The target was two-on-two hemoglobin-3.

Target sequence: MQSLQDKASEWSGVAAADAFAIDDGNIFEALGGTPQPFVDLSTNFYTRVYEDEEEWFREIFAGSKKEDAIQNQYEFLIQRMGGPPLFSQRRGHPALIGRHRPFLVTHRAAERWLHHMQQALDTTESIDADSKTKMMDFFRHTAYFLVAGNEMTRQQSQGVACKHATSKPAE

Starting binder: SEDERLILVLIYEIEYYLRILRAWARALKGRSEKPYQIIKKMIRKAEAGLAEVKKVLARGGTVEEVEPYYLFSFYFFQ

Computed backbone of the complex, before any changes:
Amino acid sequence: MQSLQDKASEWSGVAAADAFAIDDGNIFEALGGTPQPFVDLSTNFYTRVYEDEEEWFREIFAGSKKEDAIQNQYEFLIQRMGGPPLFSQRRGHPALIGRHRPFLVTHRAAERWLHHMQQALDTTESIDADSKTKMMDFFRHTAYFLVAGNEMTRQQSQGVACKHATSKPAE
Amino acid sequence: SEDERLILVLIYEIEYYLRILRAWARALKGRSEKPYQIIKKMIRKAEAGLAEVKKVLARGGTVEEVEPYYLFSFYFFQ
């Protein structure tokens, strides 16, 4: 069976090496070493998502408060891009939490998510073009990794949005 | 079987997330010791969990046996 990473590369059109080129340097420092570019990016992104005209897409995010989603994302991105470990310090061990299946990530949901992220990046002027490219490569590859995982588990296009999809271990 | 596929997807998800965790550890090393040790502990736990999930798969176990190891790993998509 083809690995999900191989499927992610195939479906996204982004090689794994390009998806993780984000780690070749320190994007957080390159953008000035402050949280603000990432705060702006995540604010721009979730403003677009919560104002999306398509109800089916907005409902994917109905289980979260916009302000909480923004904070979770920019703390994750700051840490992911070489900045301080704000996400881990506040949220603990996200990699060990898996009590519930992630809810459905379909091709069309991933494509719409990626569209909003591209637009948010394009309107976040504090982020340079090289950084935008590396970030989008990572996002695109990861989004299709999730789609591929969902496709493998569904097999019959069961398409279930799980309102209780996330929990953390009690550790 | 359906359980076999679900467990295999979990294995791939843990492996993908381990790549991210290892990158985070590299970024913290020599810069922030306490968070670095936290991420290293997370890596060890994920590696141990991966080994256990693979054993469940190998013996034809059920998805319920691996439920503690399911990840909701990419908060920025949700």

All structures and outcomes described here are computed predictions, and real binding may differ.

The first variant combined E13K and M42R. E13, on the binder's first helix, had rested against the target's F145, and M42, on its second, against the target's H93. The variant was predicted to lose much of its affinity, so the starting design remained the incumbent. No reliable binding position emerged, perhaps because added positive charge suited one or both sites poorly.

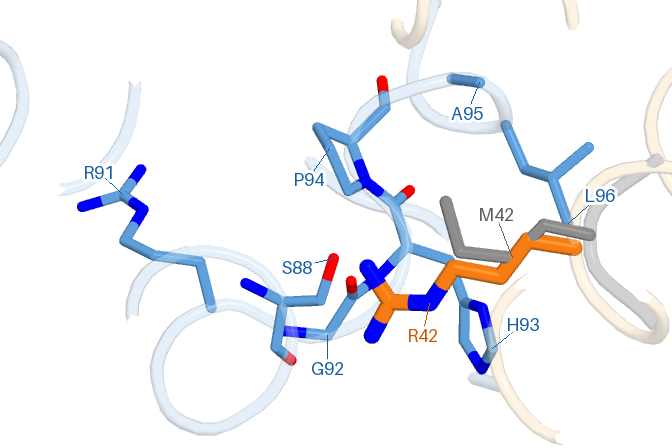
M42R laid onto the incumbent's pose near target G92, H93 and P94, with the old side chain in gray, the new one in orange and target residues in blue. In every panel, a dashed line is a polar contact in that particular model; the description keeps to bonds found in a majority of the models.

Y12Q replaced a first-helix ring that lay against the target's S3 and L4, while K45E reversed a second-helix charge with no lasting target contact. The predicted outcome was a large loss of binding. The binder's placement became uncertain. Losing the tyrosine's broad packing surface was the likelier cause, although neither substitution was tested alone.

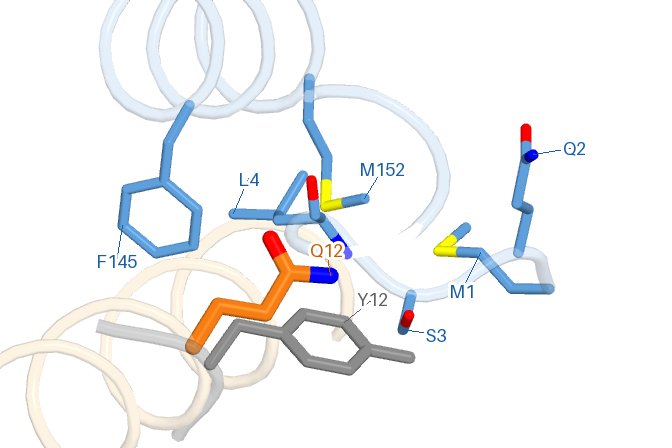
Y12Q on the incumbent's pose, beside target S3 and L4.

Y16R, M42V and Q78H came together. Y16, on the first helix, had nestled among the target's F20, H141, T142 and F145, hydrogen bonding to H141 and T142. M42 had met target H93, and the terminal Q78 had grazed target Y46 and F61. The combination was modelled as strongly unfavorable. No convincing complex formed, plausibly because flexible, charged arginine could not reproduce the fit of a ring and hydroxyl.

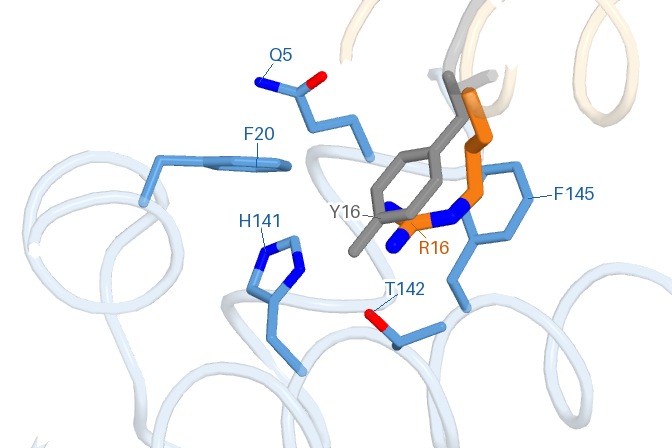
Y16R on the incumbent's pose, among target F20, H141, T142 and F145.

Next came L8A, R31K and F77Y. The first helix's L8 had touched target M1, and the loop residue R31 had made a salt bridge to target E29 and a hydrogen bond to the backbone of target G82. F77, in the binder's tail, had sat against target W113, A143 and L146. This variant's expected affinity fell sharply. It found no dependable position, and placing a hydroxyl among nonpolar side chains was one possible reason.

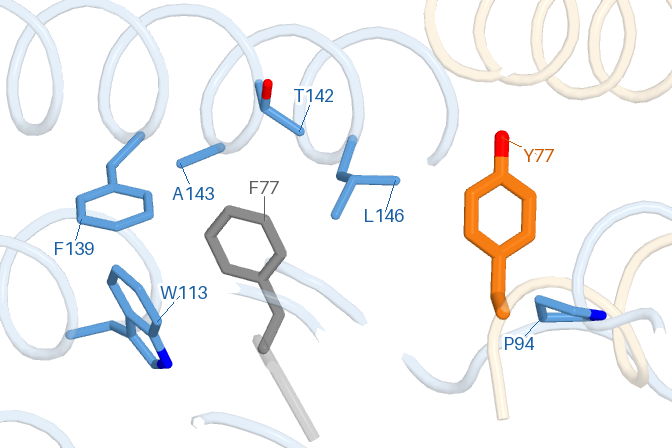
F77Y on the incumbent's pose, near target W113, A143 and L146.

L21Y enlarged a first-helix residue with no consistent target contact, and E67D shortened a third-helix residue that brushed the target's R99. The computed outcome was a loss of binding. The complex became uncertain, which those sparse original contacts did not explain.

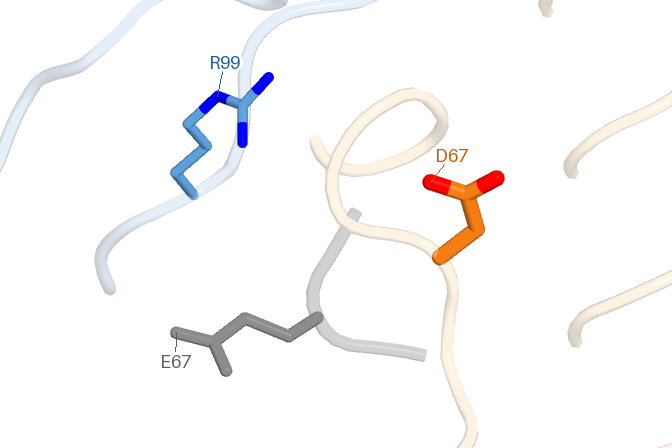
E67D on the incumbent's pose, next to target R99.

R19V and F72Q changed a first-helix arginine lying against the target's F20 and a third-helix ring just reaching the target's G98. The pair was predicted to be very unfavorable. The binder could not be placed reliably. Valine's short reach and weak preference for helices may both have contributed.

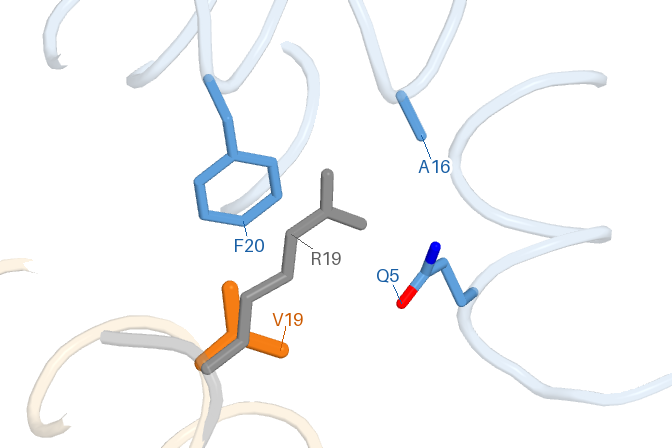
R19V on the incumbent's pose, with target Q5, A16 and F20.

R31H and F72S revisited the binder positions facing target E29, G82 and G98. They came with F76A, which removed a tail ring surrounded by the target's own F76, W113, F138, F139 and T142. The variant lost a great deal of modelled affinity. No trustworthy arrangement remained, probably in part because alanine could not fill that hydrophobic pocket.

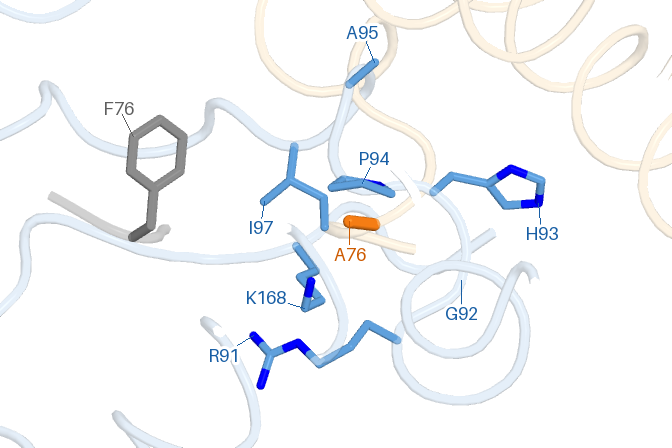
Binder F76A on the incumbent's pose, with target H93, P94, A95 and I97.

P35A altered a second-helix contact with the target's P85, while F76L and F77W resized the binder's tail rings, both of which had touched target W113. The expected outcome was much weaker binding. The binding position was left in doubt. Both tail replacements were hydrophobic, suggesting that shape mattered too, though the proline substitution could have contributed.

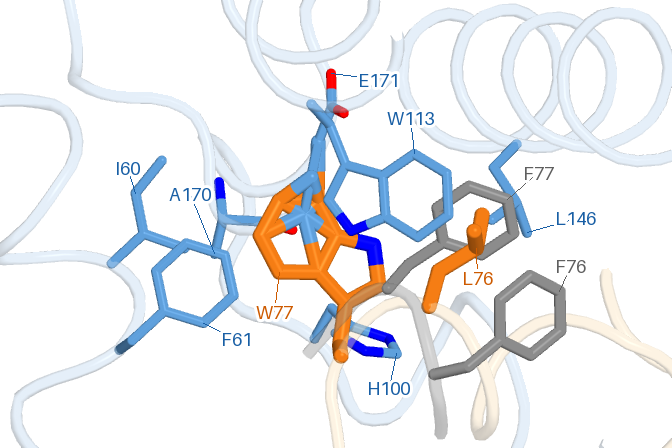
Binder F76L and F77W, with target F61, H100, W113 and L146.

R31T, M42N and F76T put small polar side chains in the binder where larger ones had met the target's E29, H93 and aromatic pocket, respectively. The set was computed to be highly unfavorable. The model settled on no clear complex. Lost packing and a polar group in an oily pocket were reasonable suspects.

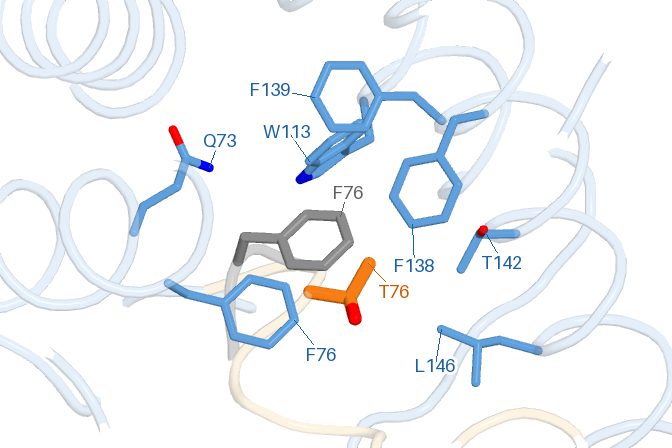
Binder F76T, with target F76, W113, F138 and F139.

Another variant carried R5F, R19N and Y70H. On the first helix, R5 had hydrogen bonded to target Q155 and R19 had leaned on target F20. On the third, Y70 had both packed and hydrogen bonded with target G98 and R101. Predicted affinity dropped steeply. With no credible placement to inspect, the loss could not be assigned to any one substitution.

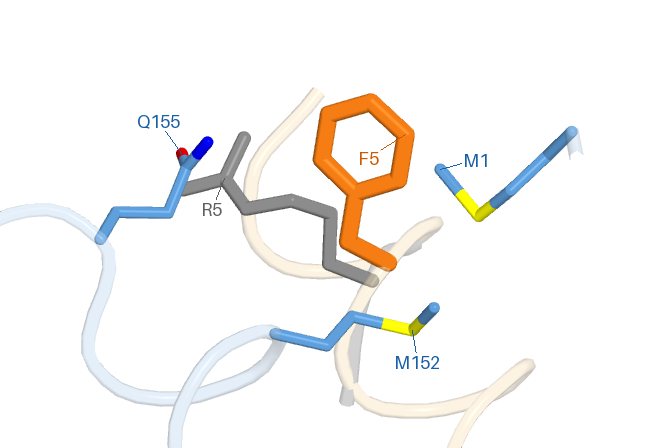
R5F on the incumbent's pose, near target M1, M152 and Q155.

E13I made the binder's contact with target F145 nonpolar, and F72W enlarged the binder ring that skimmed target G98. The modelled outcome was weaker binding, and the starting design was still the incumbent. The variant's position was uncertain, so extra hydrophobic surface apparently did not ensure a better fit.

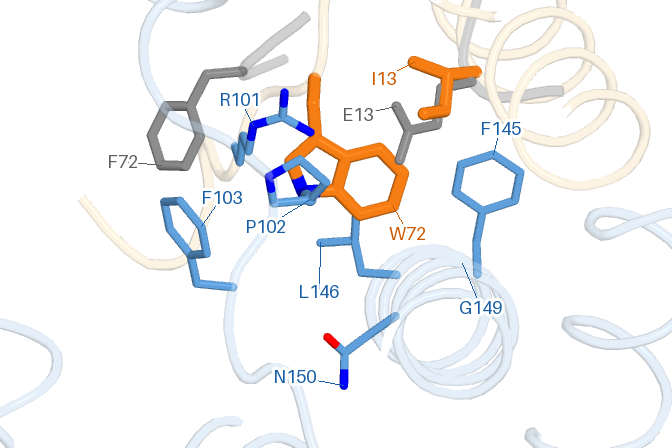
F72W and E13I, with target R101, F103, F145 and L146.

W24E, L28Y and P35S changed the region where the binder's first helix gave way to its second. W24 had lain against the target's F76, Q79 and R80, while L28 and P35 had both touched the target's P85. The combination was predicted to be strongly favorable, and it became the incumbent, carrying all three substitutions forward.

The binder's E24 now hydrogen bonded to target Q79 and still lay along target R80. Its Y28 kept the contact with target P85 and added a hydrogen bond to the backbone of target G83. Binder S35 and I38 also touched that proline, although binder F76 lost contact with target F138. This partly polar patch probably suited side chains that could both pack and hydrogen bond, but the credit belonged to the group.

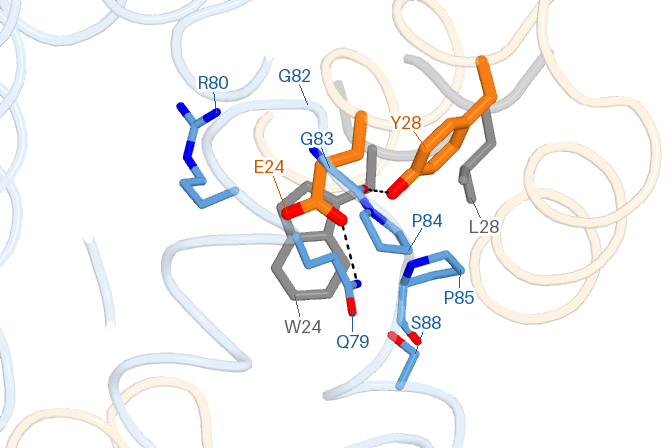
W24E and L28Y, with target Q79, R80, G83 and P85.

Y70A and F72K removed two third-helix rings that, in the new incumbent, rested on the target's R99 and P94, respectively. The variant kept about the same predicted affinity and was not adopted. Binder A70 met target L96 and I97, and binder K72 met target A95. New salt bridges from the binder's D3 and E64 to target R99 may have offset the lost aromatic packing.

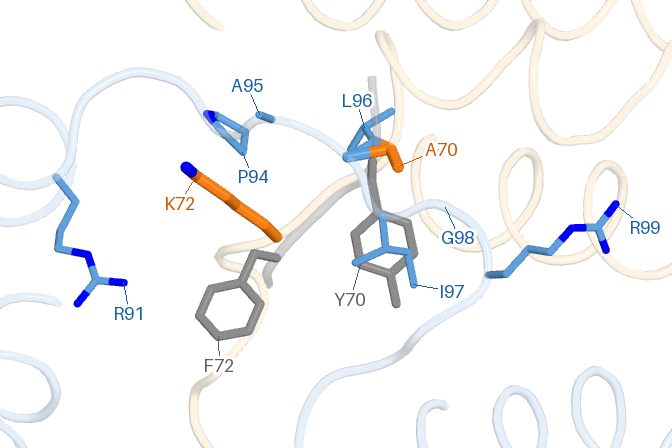
F72K and Y70A, with target P94, A95, L96, I97 and R99.

Y12L was paired with F77Y. The binder's Y12 had touched target S3, L4 and F145, and its F77 had sat against target W113, A143 and L146. The predicted outcome was a large loss of binding. The binder shifted, with L12 meeting target L4 and M152. Its Y77 left target W113 and A143 and hydrogen bonded to target R101, while binder V9, E24 and M42 all lost some packing. The hydroxyl may have drawn the tail out of place, though the smaller residue at position 12 could have shared the blame.

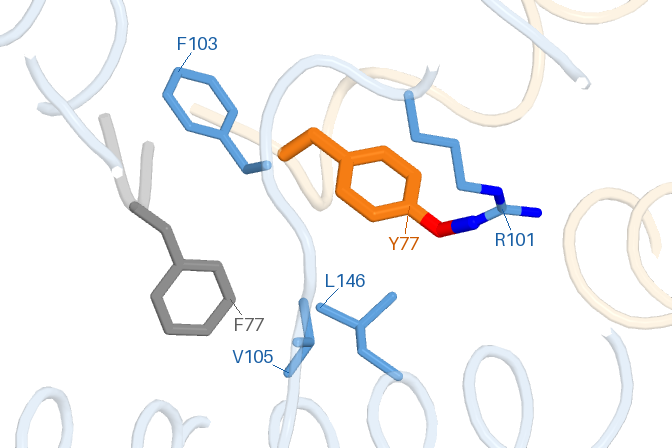
F77Y, with the old binder laid onto the new pose, near target R101, F103, V105 and L146.

L6R changed a first-helix contact with target T153, and F77I replaced the same tail ring with a branched hydrocarbon. The pair had no real effect on modelled binding, and the incumbent stayed. Binder R6 still touched target T153, while binder I77 kept target W113 and L146 and made a backbone hydrogen bond to that tryptophan. A nonpolar side chain of suitable size therefore seemed sufficient at position 77.

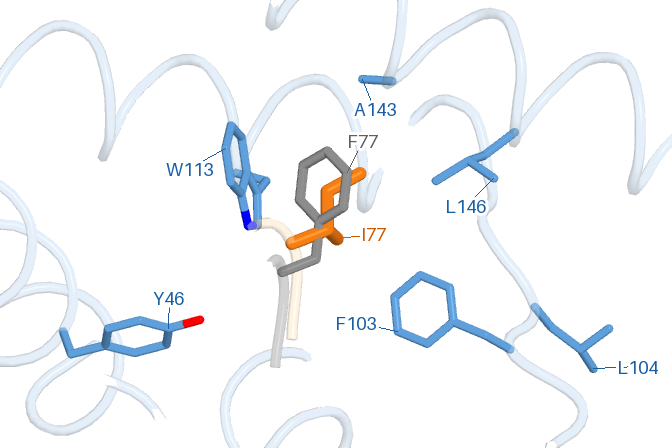
F77I, with target W113, A143 and L146.

R19K, E24R and A27G all fell on the binder's first helix. R19 had rested on target F20, E24 had engaged target Q79 and R80, and A27 had lightly touched target G82. The variant was expected to lose much of its affinity. No secure placement survived. An arginine facing target R80 may have been repelled, and glycine may have loosened the helix.

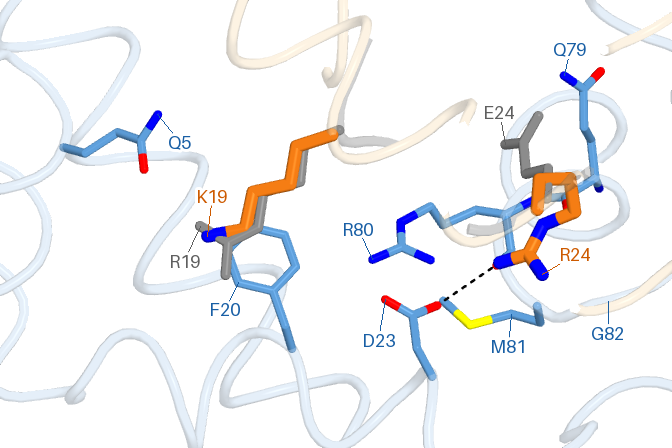
E24R and R19K, with target F20, Q79 and R80.

R19Y and S35M altered the binder's contacts with target F20 and P85. Alongside them, Q78F replaced the terminal residue, which had a backbone hydrogen bond to target Y46 and also hydrogen bonded to target S64. The computed outcome was far weaker binding. The complex was poorly defined, leaving crowding or lost polar contacts as possible causes.

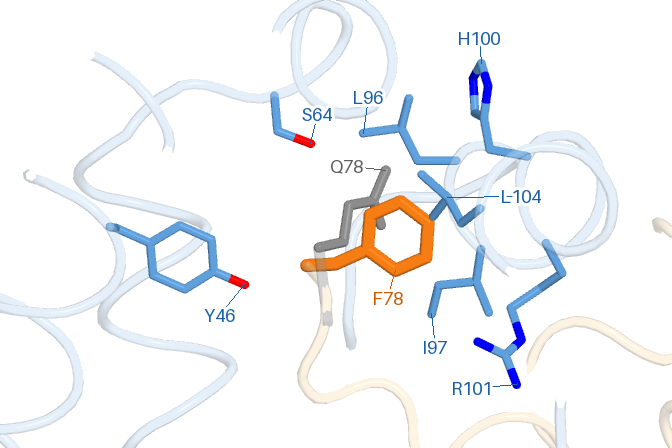
Q78F, with target Y46, S64 and H100.

K45E returned, this time with V63A. The second helix's K45 had only grazed target H93, and the third helix's V63 had no persistent target contact. The pair was predicted to be favorable, and both substitutions entered the incumbent. Binder E45 hydrogen bonded to target H93, as did binder Y17, and binder L71 packed against the same histidine. The binder's A63 remained without a steady partner, while its I38 and Y75 lost contact with target P85 and F87, respectively. The network around the histidine plausibly explained the gain, although V63A may have helped indirectly. This also pointed toward Y12Q as the cause of the earlier loss with K45E, albeit in a different background.

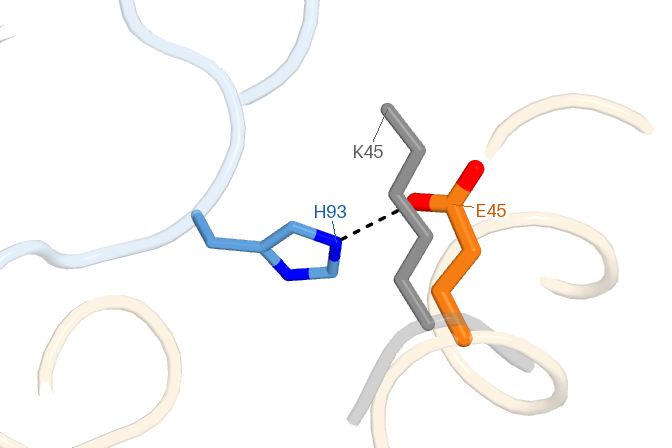
K45E beside target H93.

That variant was the best overall. It carried W24E, L28Y, P35S, K45E and V63A, and was predicted to bind far better than the start.

Final binder: SEDERLILVLIYEIEYYLRILRAEARAYKGRSEKSYQIIKKMIREAEAGLAEVKKVLARGGTAEEVEPYYLFSFYFFQ

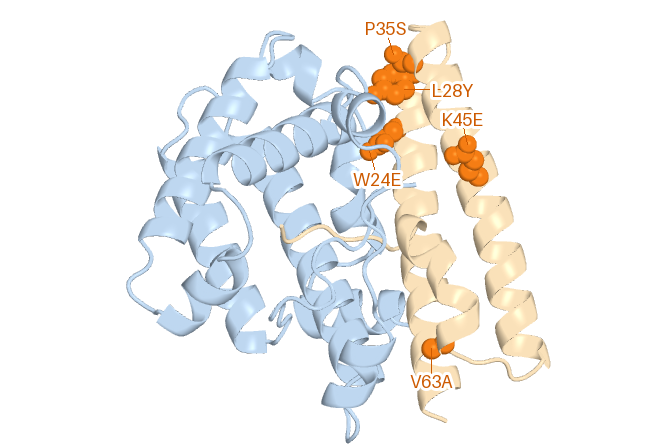
The whole final complex, with the target in pale blue, the binder in pale orange and side chains that differ from the start as orange spheres.

The predictions favored a binder with a hydrophobic tail: phenylalanine at position 76 against target F76, W113 and F139, and phenylalanine or isoleucine at 77 beside that tryptophan. Along the first helix, they favored keeping V9 and Y12 against target L4, Y16 hydrogen bonded to target H141 and T142, and R19 over target F20. The predicted gains came with polar groups that had partners: glutamate at 24 for target Q79 and R80, tyrosine at 28 for the backbone of target G83, and glutamate at 45 for target H93, where binder M42 also packed. Binder positions 6, 70 and 72 appeared more tolerant.

The predictions argued against shrinking binder position 76, putting tyrosine or tryptophan at 77, removing the rings at 12 or 16, and placing positive charge at 24. Because every variant combined substitutions, each of these single-position preferences remained an inference.